The target is the POLO box domain of serine/threonine-protein kinase plk-2 from Caenorhabditis elegans.

Target sequence: TLRVWFRTKSAIVLHLSNGTVQINFFNDHIKMVLCPLMQAVTFIDENKRMFTYKFSHLAENGCPEKFLHRIQYAKCMIQRLVE

Starting antibody Fv, with heavy (HC) and light (LC) chains each numbered sequentially: VH: QLQLQESGPGLVKPSETLTLTCTVSGGSISSGIDLWVWIRQPPGKGLEWIGHIFPYDGPDYNPSLKSRVTVSVDTSKNQFSLKLNSVAATDTALYYCARGRMRSRSASLDIWGQGTLVTVSS VL: QSALTQPASVSGSPGQSITISCTGTSSDVERLDYVSWYQQHPGKAPELMIYKVSKRPSGVSDRFSGSKSGNTASLTISGLQAEDEADYYCSSGLLDRPIVFGGGTKLTVL

Predicted structure:
């Protein structure tokens, strides 16, 4: 279930009871789902295509360029939620 | 420890543009959960929020000032700025910059500059 | 005027407790869940005393406490001291709306 949500200029941020964080970006309709249970992030693009990356993969190999700014944004939003 | 310092002119003529800069030291302006905020206080009066900026999302402004105000950030200089156009005597005030620490849906202003007096006079 | 209304002044004697109120509009009760309180001595910048209704930043005396009931938030100062004489502002930092300050309350210690 939904614990908390808020709107920014760029996105809606949803924090679910199972720890999942979803970020829905307004301009390009991309969604990010960060799942702590799976230790992974899934990007869902405007065409509903899904791209899943384990946190360990991102730590070792870096983030694809087209998702890098979204990862950086998500770090800020997660920090804001836990503060 | 993070510190903020306002700088700019103390005297501005009516109809001109007021520009103030806040220099952030002891921390990064791009910290990820910090808003960079401008507040003013006319002599003997209360506090008024002017506007703020979150570097990753851009600025928000007090609706009563929105047509005349611009807030911007320069991450390379670790500074943020206030530009207030077409000033009048009623814009005479002590101007503060502040850091707003964001938590979930809200922010609180936990670090303030010492303030700089700006007088609008012919 | 402001969406947050404070009394213009309050007074108390050393050692007493005093309470400063901050009343929101009935149409926006949610603002009161995110109230902060600021203390401002003459000639000085404001200082954050309470955030998110009742939380104290590190370094703020536990003589300062905050609460809310219905449409009114309150700052309580116990064991009143001369250095508590200052102006006090409530503020709502709810980010999906404009940030607002109350009109301020001058506390006089008699």
């Amino acid at each position: 279930t939904l614990r908390v949500w808020f709107r920014t200029k760029s996105a809606i941020v949803l924090h679910l009871s199972n720890g999942t964080v979803q970020i829905n970006f307004f301009n390009d309709h991309i969604k990010m789902v960060l799942c702590p249970l799976m230790q992974a992030v899934t990007f869902i693009d405007e065409n509903k295509r899904m791209f899943t990356y384990k946190f360990s993969h991102l730590a070792e190999n870096g983030c694809p360029e087209k998702f890098l700014h979204r990862i950086q944004y998500a770090k800020c939003m997660i920090q804001r939620l836990v503060e | 420890q993070l510190q903020l310092q306002e700088s700019g002119p103390g005297l501005v003529k009516p109809s001109e543009t007021l520009t103030l800069t806040c220099t952030v030291s002891g921390g990064s302006i791009s910290s990820g959960i910090d808003l960079w905020v401008w507040i003013r206080q006319p002599p003997g009066k209360g506090l008024e929020w002017i506007g703020h900026i979150f570097p990753y999302d851009g600025p928000d402004y007090n609706p009563s000032l929105k047509s005349r105000v611009t807030v911007s950030v320069d991450t390379s200089k670790n500074q943020f700025s206030l530009k207030l156009n077409s000033v009048a005597a009623t814009d005479t005030a002590l101007y503060y910059c502040a850091r707003g620490r964001m938590r979930s849906r809200s922010a609180s202003l936990d670090i303030w500059g010492q303030g700089t007096l700006v007088t609008v006079s012919s | 005027q402001s969406a947050l209304t404070q009394p213009a002044s309050v007074s108390g004697s050393p050692g007493q407790s005093i309470t400063i109120s901050c009343t929101g509009t009935s149409s926006d009760v949610e603002r009161l869940d995110y109230v902060s309180w600021y203390q401002q001595h003459p000639g000085k910048a404001p200082e954050l005393m309470i955030y998110k209704v009742s939380k104290r930043p590190s370094g703020v005396s536990d003589r300062f406490s905050g609460s809310k009931s219905g449409n009114t938030a309150s700052l309580t100062i116990s064991g009143l001291q001369a250095e508590d004489e200052a102006d006090y502002y409530c503020s709502s930092g709810l980010l999906d709306r404009p940030i607002v300050f109350g009109g301020g309350t001058k506390l006089t210690v008699l």

All structures and effects described here come from computation, and none has been measured experimentally.

What does HC I33R, in CDR-H1, do to the starting design? Computed binding stays about level. HC I33 rests against target Q79, R80 and E83, whereas the arginine keeps only Q79. New contacts elsewhere may offset that loss, including a hydrogen bond from the HC G32 backbone to target Q79 and a salt bridge between HC R103 and target E83. The starting design remains the parent, the best design so far, on which the next step builds.

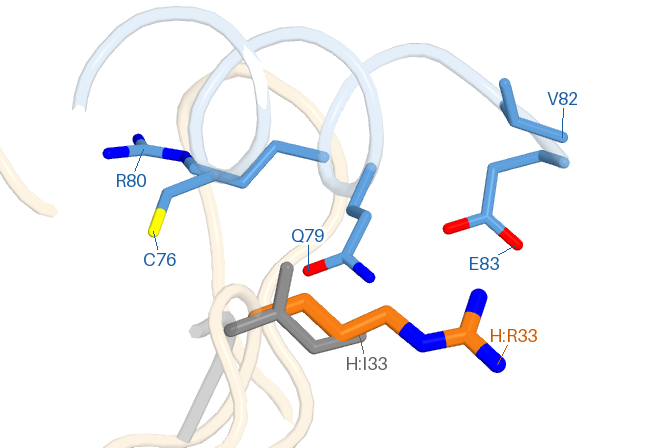
HC I33R is shown with the old side chain in gray, the new one in orange, and target C76, Q79, R80, V82 and E83 in blue. Only one of the repeated predictions is pictured each time, with dashes for its possible hydrogen bonds; only those that persist from model to model count as bonds in the text.

How does an aromatic ring at the same position, HC I33F, compare? Predicted binding is far weaker. The isoleucine lies against target Q79, R80 and E83, but the phenylalanine variant cannot be placed reliably on the target. A rigid ring may fit this helix end poorly, although no dependable contacts show why. The mutation is dropped.

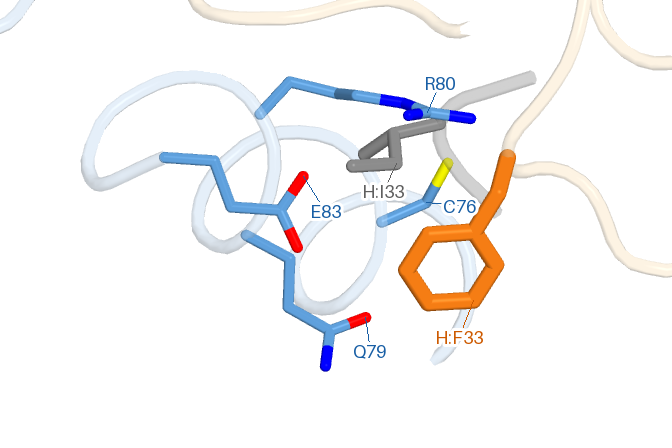
HC I33F is shown with target C76, Q79, R80 and E83.

What happens next door with HC G32W? The modelled interaction gets much weaker. The glycine only grazes target C76, and with tryptophan the binding arrangement becomes uncertain. Glycine allows close approaches and unusual backbone angles, either of which a bulky side chain could prevent. The parent is unchanged.

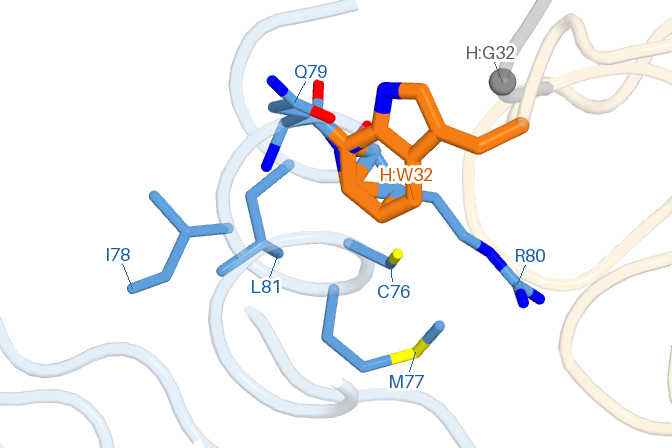
HC G32W appears near target C76 through L81, with the old binder overlaid on the new pose.

Does removing a hydroxyl in CDR-H3, with HC S104A, matter? Predicted binding hardly moves. Both residues hydrogen-bond to target R80 through their backbone, which suggests that the hydroxyl is dispensable. The alanine also meets target F6, and HC R101 gains a salt bridge to target E83, but these bring no clear benefit. The parent keeps serine.

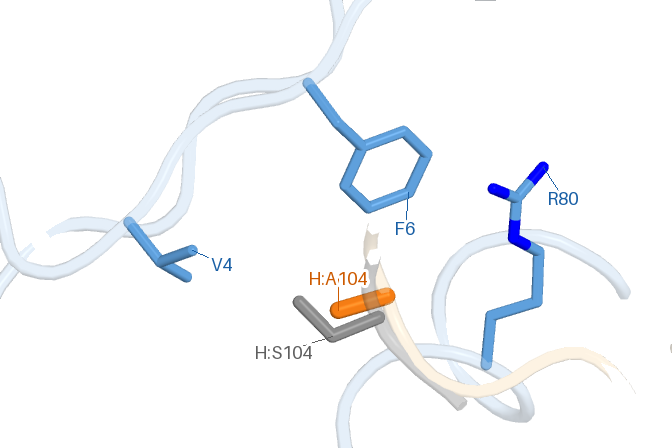
HC S104A is drawn beside target V4, F6 and R80.

What comes of pairing HC G32S with HC D34S in CDR-H1? The modelled interaction is essentially unchanged. Where glycine skims target C76, HC S32 sits against it and hydrogen-bonds to target Q79. HC position 34 has no lasting target contact before or after. This step cannot tell two neutral mutations from two that cancel, and neither is carried forward.

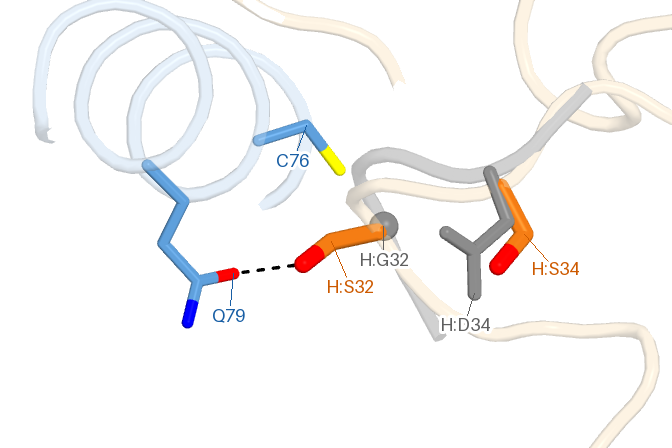
HC G32S and D34S are shown with target C76 and Q79.

How does CDR-H2 respond to HC D57Y? Computed binding goes down sharply. The aspartate lies against target K9 and Y73 and hydrogen-bonds to target S10 and Y73, while the tyrosine variant has no trustworthy placement. A short carboxylate probably suits this cluster of hydrogen-bond donors in a way that a large, neutral ring cannot. The aspartate stays.

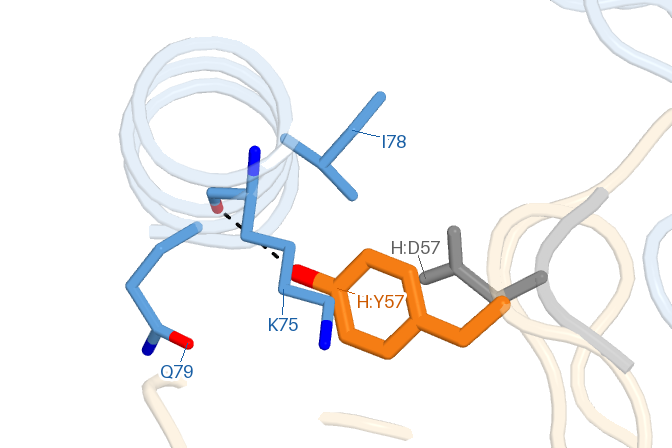
HC D57Y appears with target K75, I78 and Q79, with the old binder overlaid on the new pose.

What is the effect of HC S31N, an exchange of polar residues in CDR-H1? Predicted binding is much weaker. The serine only brushes target Q79, yet the asparagine variant yields no well-defined complex. So marginal a contact does not explain the result. The parent is retained.

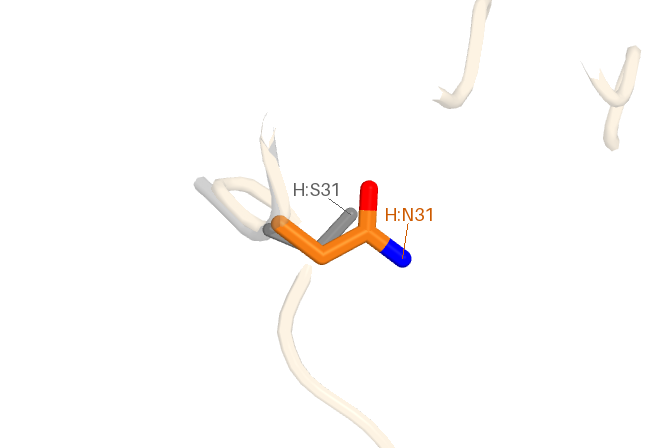
HC S31N is shown with no target residue near enough to draw.

And if HC S31N comes with HC M102G and S104L in CDR-H3? Computed binding goes up slightly, and this variant becomes the parent. HC N31, like the serine, scarcely reaches target Q79. HC G102 replaces methionine's packing against target R80 with a backbone hydrogen bond to it. HC L104 keeps the backbone bonds to target R80 and adds contact with target V4, F6 and L81, a nonpolar patch that plausibly suits leucine. Elsewhere, HC Y56 reaches target H69 and Q72, while HC D60 loses its salt bridge to target K9. No single mutation can be given the credit.

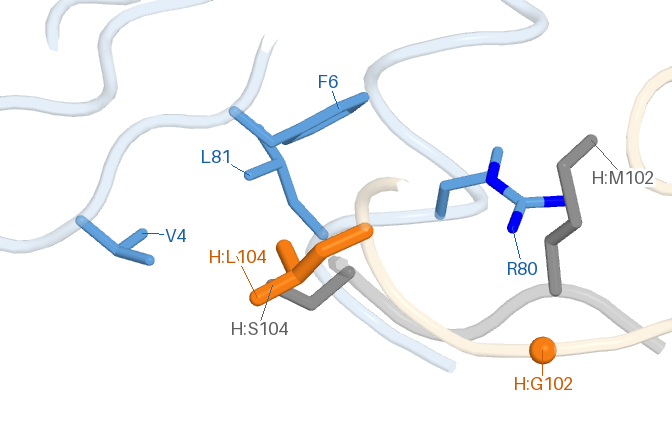
HC S104L and M102G are drawn with target V4, F6, R80 and L81.

What does HC I33R do in this parent? The modelled interaction holds roughly steady. Arginine gives up isoleucine's packing against target Q79 and R80, keeps the backbone hydrogen bond to R80, and forms a salt bridge with target E83. HC Y56 also loses contact with target Y73. The gains and losses appear to balance, and the mutation is not kept.

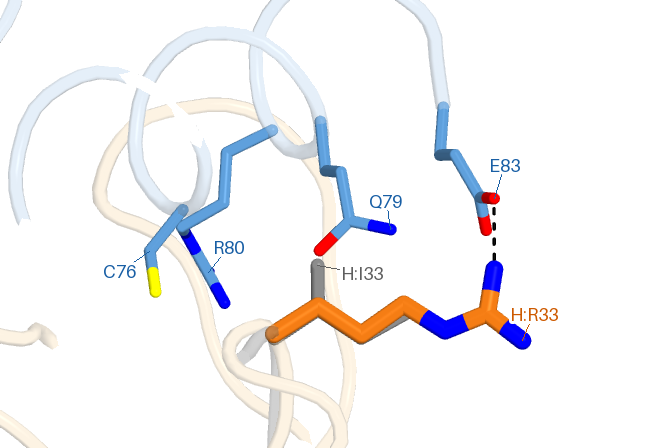
HC I33R is shown beside target C76, Q79, R80 and E83.

What if HC I33R is combined with HC G58I in CDR-H2? Predicted binding is stronger, and both mutations enter the parent. HC I58 leans on target K9, which glycine hardly reached; the hydrocarbon stem of lysine is a reasonable partner for an aliphatic side chain. HC R33 trades isoleucine's packing for hydrogen bonds to the backbone of target Q79, V82 and E83, and the HC G32 backbone now bonds to target Q79 and R80. Some contacts disappear, including a salt bridge between LC D96 and target R7. Since HC I33R alone made little difference, HC G58I seems to matter, either by itself or together with the arginine.

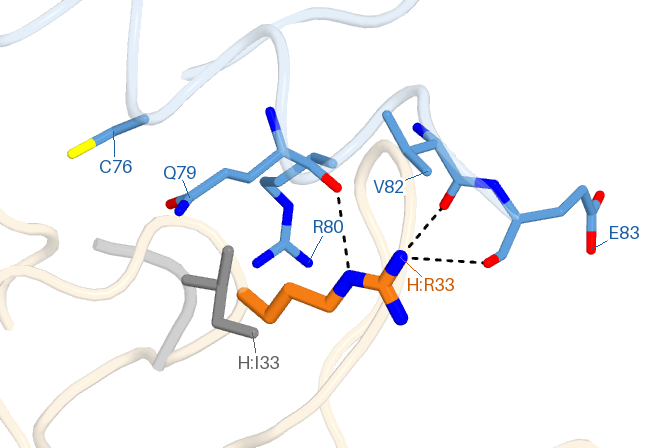
HC I33R is drawn with target C76, Q79, R80, V82 and E83.

How does HC G32Y fare beside that arginine? The modelled interaction gets weaker. The tyrosine lies against target Q72, K75 and C76, but glycine's backbone bonds to target Q79 and R80 vanish, as do the bonds from HC R33 to target Q79, R80 and V82. The ring probably shifts the loop, costing more than its packing returns. The parent keeps glycine.

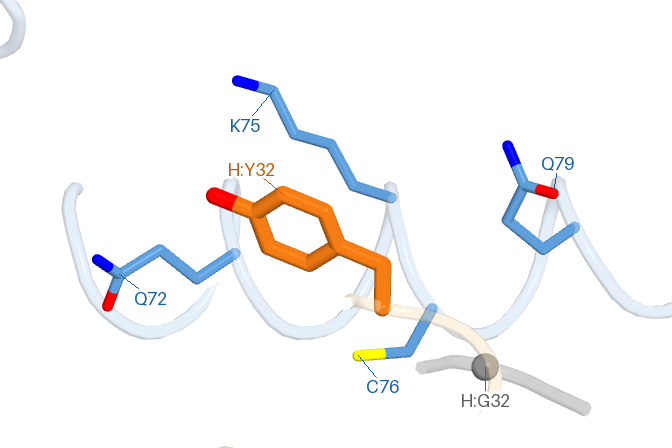
HC G32Y is shown with target Q72, K75, C76 and Q79.

What follows from HC I58L together with HC L104R? There is no appreciable change in computed binding. HC L58 still meets target K9 and adds a backbone hydrogen bond to target S10. HC R104 keeps contact with target V4 and F6, presumably through its stem, but loses target L81 and the backbone-to-backbone bond with target R80. HC D57 gains hydrogen bonds while HC R33 loses some, so the effects may cancel. Neither mutation is adopted.

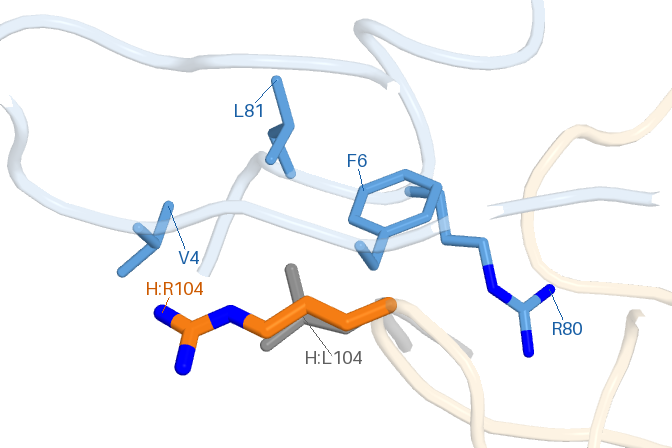
HC L104R appears beside target V4, F6, R80 and L81.

What about serine in two loops, through HC G32S and L104S? Computed binding goes down steeply, and the parent stands. In the parent, HC G32 bonds to target Q79 and R80, and HC L104 covers target V4, F6 and L81; the variant's contacts are too uncertain to read. Losing the nonpolar cover may contribute, but serine was tolerated at both positions in earlier designs, so the cost probably depends on the surrounding sequence.

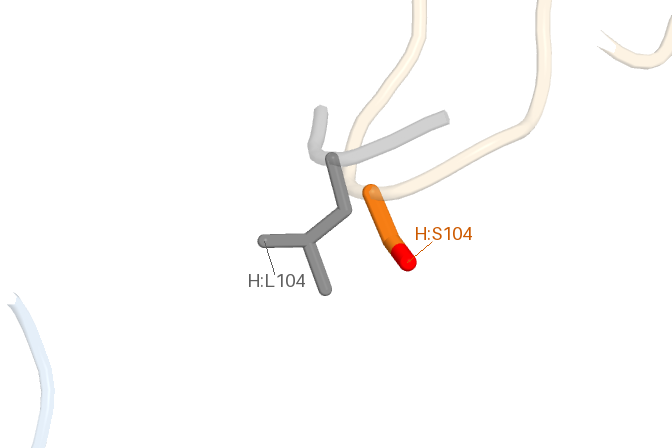
HC L104S is shown with the old binder overlaid on the new pose and no target residue within drawing distance.

Does HC D34S on its own alter this parent? The modelled interaction gets stronger, and the mutation is carried forward. Aspartate and serine both only skim target R80, so their direct contacts do not explain it. Elsewhere, HC F54 gains contact with target T8 and Y73, and HC P55 with target C76. A smaller, uncharged residue may let CDR-H2 settle closer. Any such benefit seems to depend on context, since pairing this mutation with HC G32S did little for the starting design.

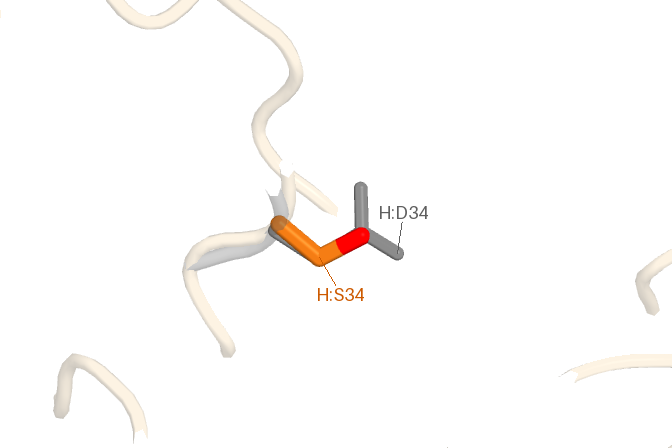
HC D34S is shown with no target residue close enough to include.

What results from HC N31T combined with HC G102W? Predicted binding is far weaker. HC position 31 stays at the fringe of the interface, near target Q79. HC W102 presses against target F6 and R80 but lacks glycine's backbone bond to R80. HC R33 also loses its bond to target R80, and HC F54 parts from target T8 and Y73. Crowding by tryptophan is a plausible cause, though the threonine cannot be excluded. Both are discarded.

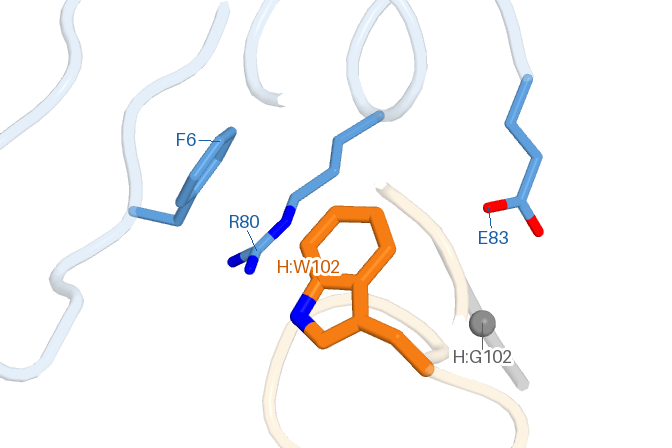
HC G102W is drawn with target F6, R80 and E83.

How does HC I58L behave without a partner mutation? Computed binding goes down, so isoleucine stays. Leucine keeps the contact with target K9 and adds a backbone hydrogen bond to target S10, but HC F54 loses its packing against target T8, Y73 and C76. The different branching may reposition CDR-H2. The earlier neutral step with this leucine included HC L104R and lacked HC D34S, so the penalty may be specific to this parent.

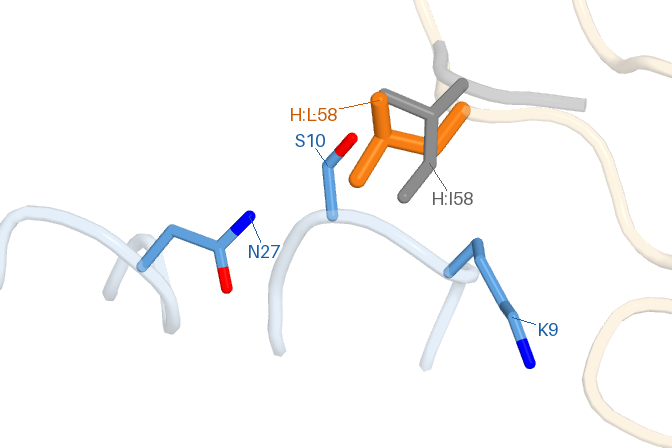
HC I58L appears beside target K9, S10 and N27.

The best design overall carries HC S31N, I33R, D34S, G58I, M102G and S104L, with LC unchanged. Its interface is modelled with confidence, and its predicted binding is far stronger than that of the starting design.

Its sequence is: VH: QLQLQESGPGLVKPSETLTLTCTVSGGSISNGRSLWVWIRQPPGKGLEWIGHIFPYDIPDYNPSLKSRVTVSVDTSKNQFSLKLNSVAATDTALYYCARGRGRLRSASLDIWGQGTLVTVSS VL: QSALTQPASVSGSPGQSITISCTGTSSDVERLDYVSWYQQHPGKAPELMIYKVSKRPSGVSDRFSGSKSGNTASLTISGLQAEDEADYYCSSGLLDRPIVFGGGTKLTVL

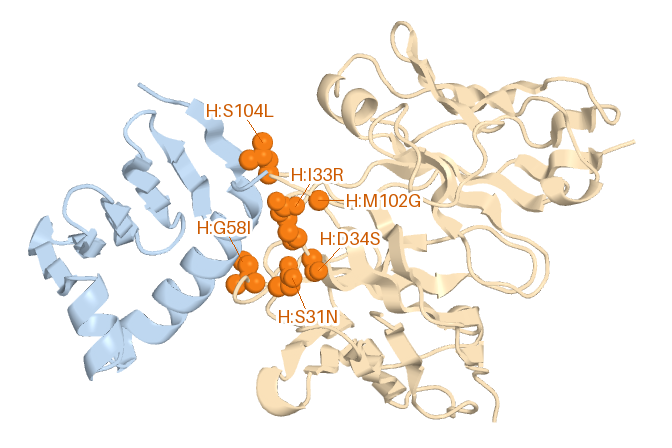
The whole final complex is shown with the target in pale blue, the binder in pale orange, and side chains that differ from the start as orange spheres.

Against this target, the predictions favor a binder that surrounds target R80 with backbone hydrogen bonds, here from HC G32, R33, G102, L104 and S106. Glycine suits HC positions 32 and 102. Leucine at HC 104 covers target F6 and L81, and arginine at HC 33, when paired with HC I58, bonds to the target backbone around the helix end.

In CDR-H2, the favored design lays the aromatic rings of HC F54 and Y56 along the target helix around Y73 and C76. It keeps a short hydrogen-bond acceptor, HC D57, beside target S10 and Y73, and meets target K9 with the branched HC I58 and the acidic HC D60. A small, neutral residue at HC 34 is preferred in this setting. LC L95 and D96, which were not varied, add packing along target F6 through T8.

The predictions disfavor aromatic residues at HC 32, 33 and 57, leucine at HC 58 in the best design, and probably bulk at HC 102. Changes at HC 31 call for caution despite its marginal contact. An added contact is best judged by what the neighboring loops gain or lose along with it.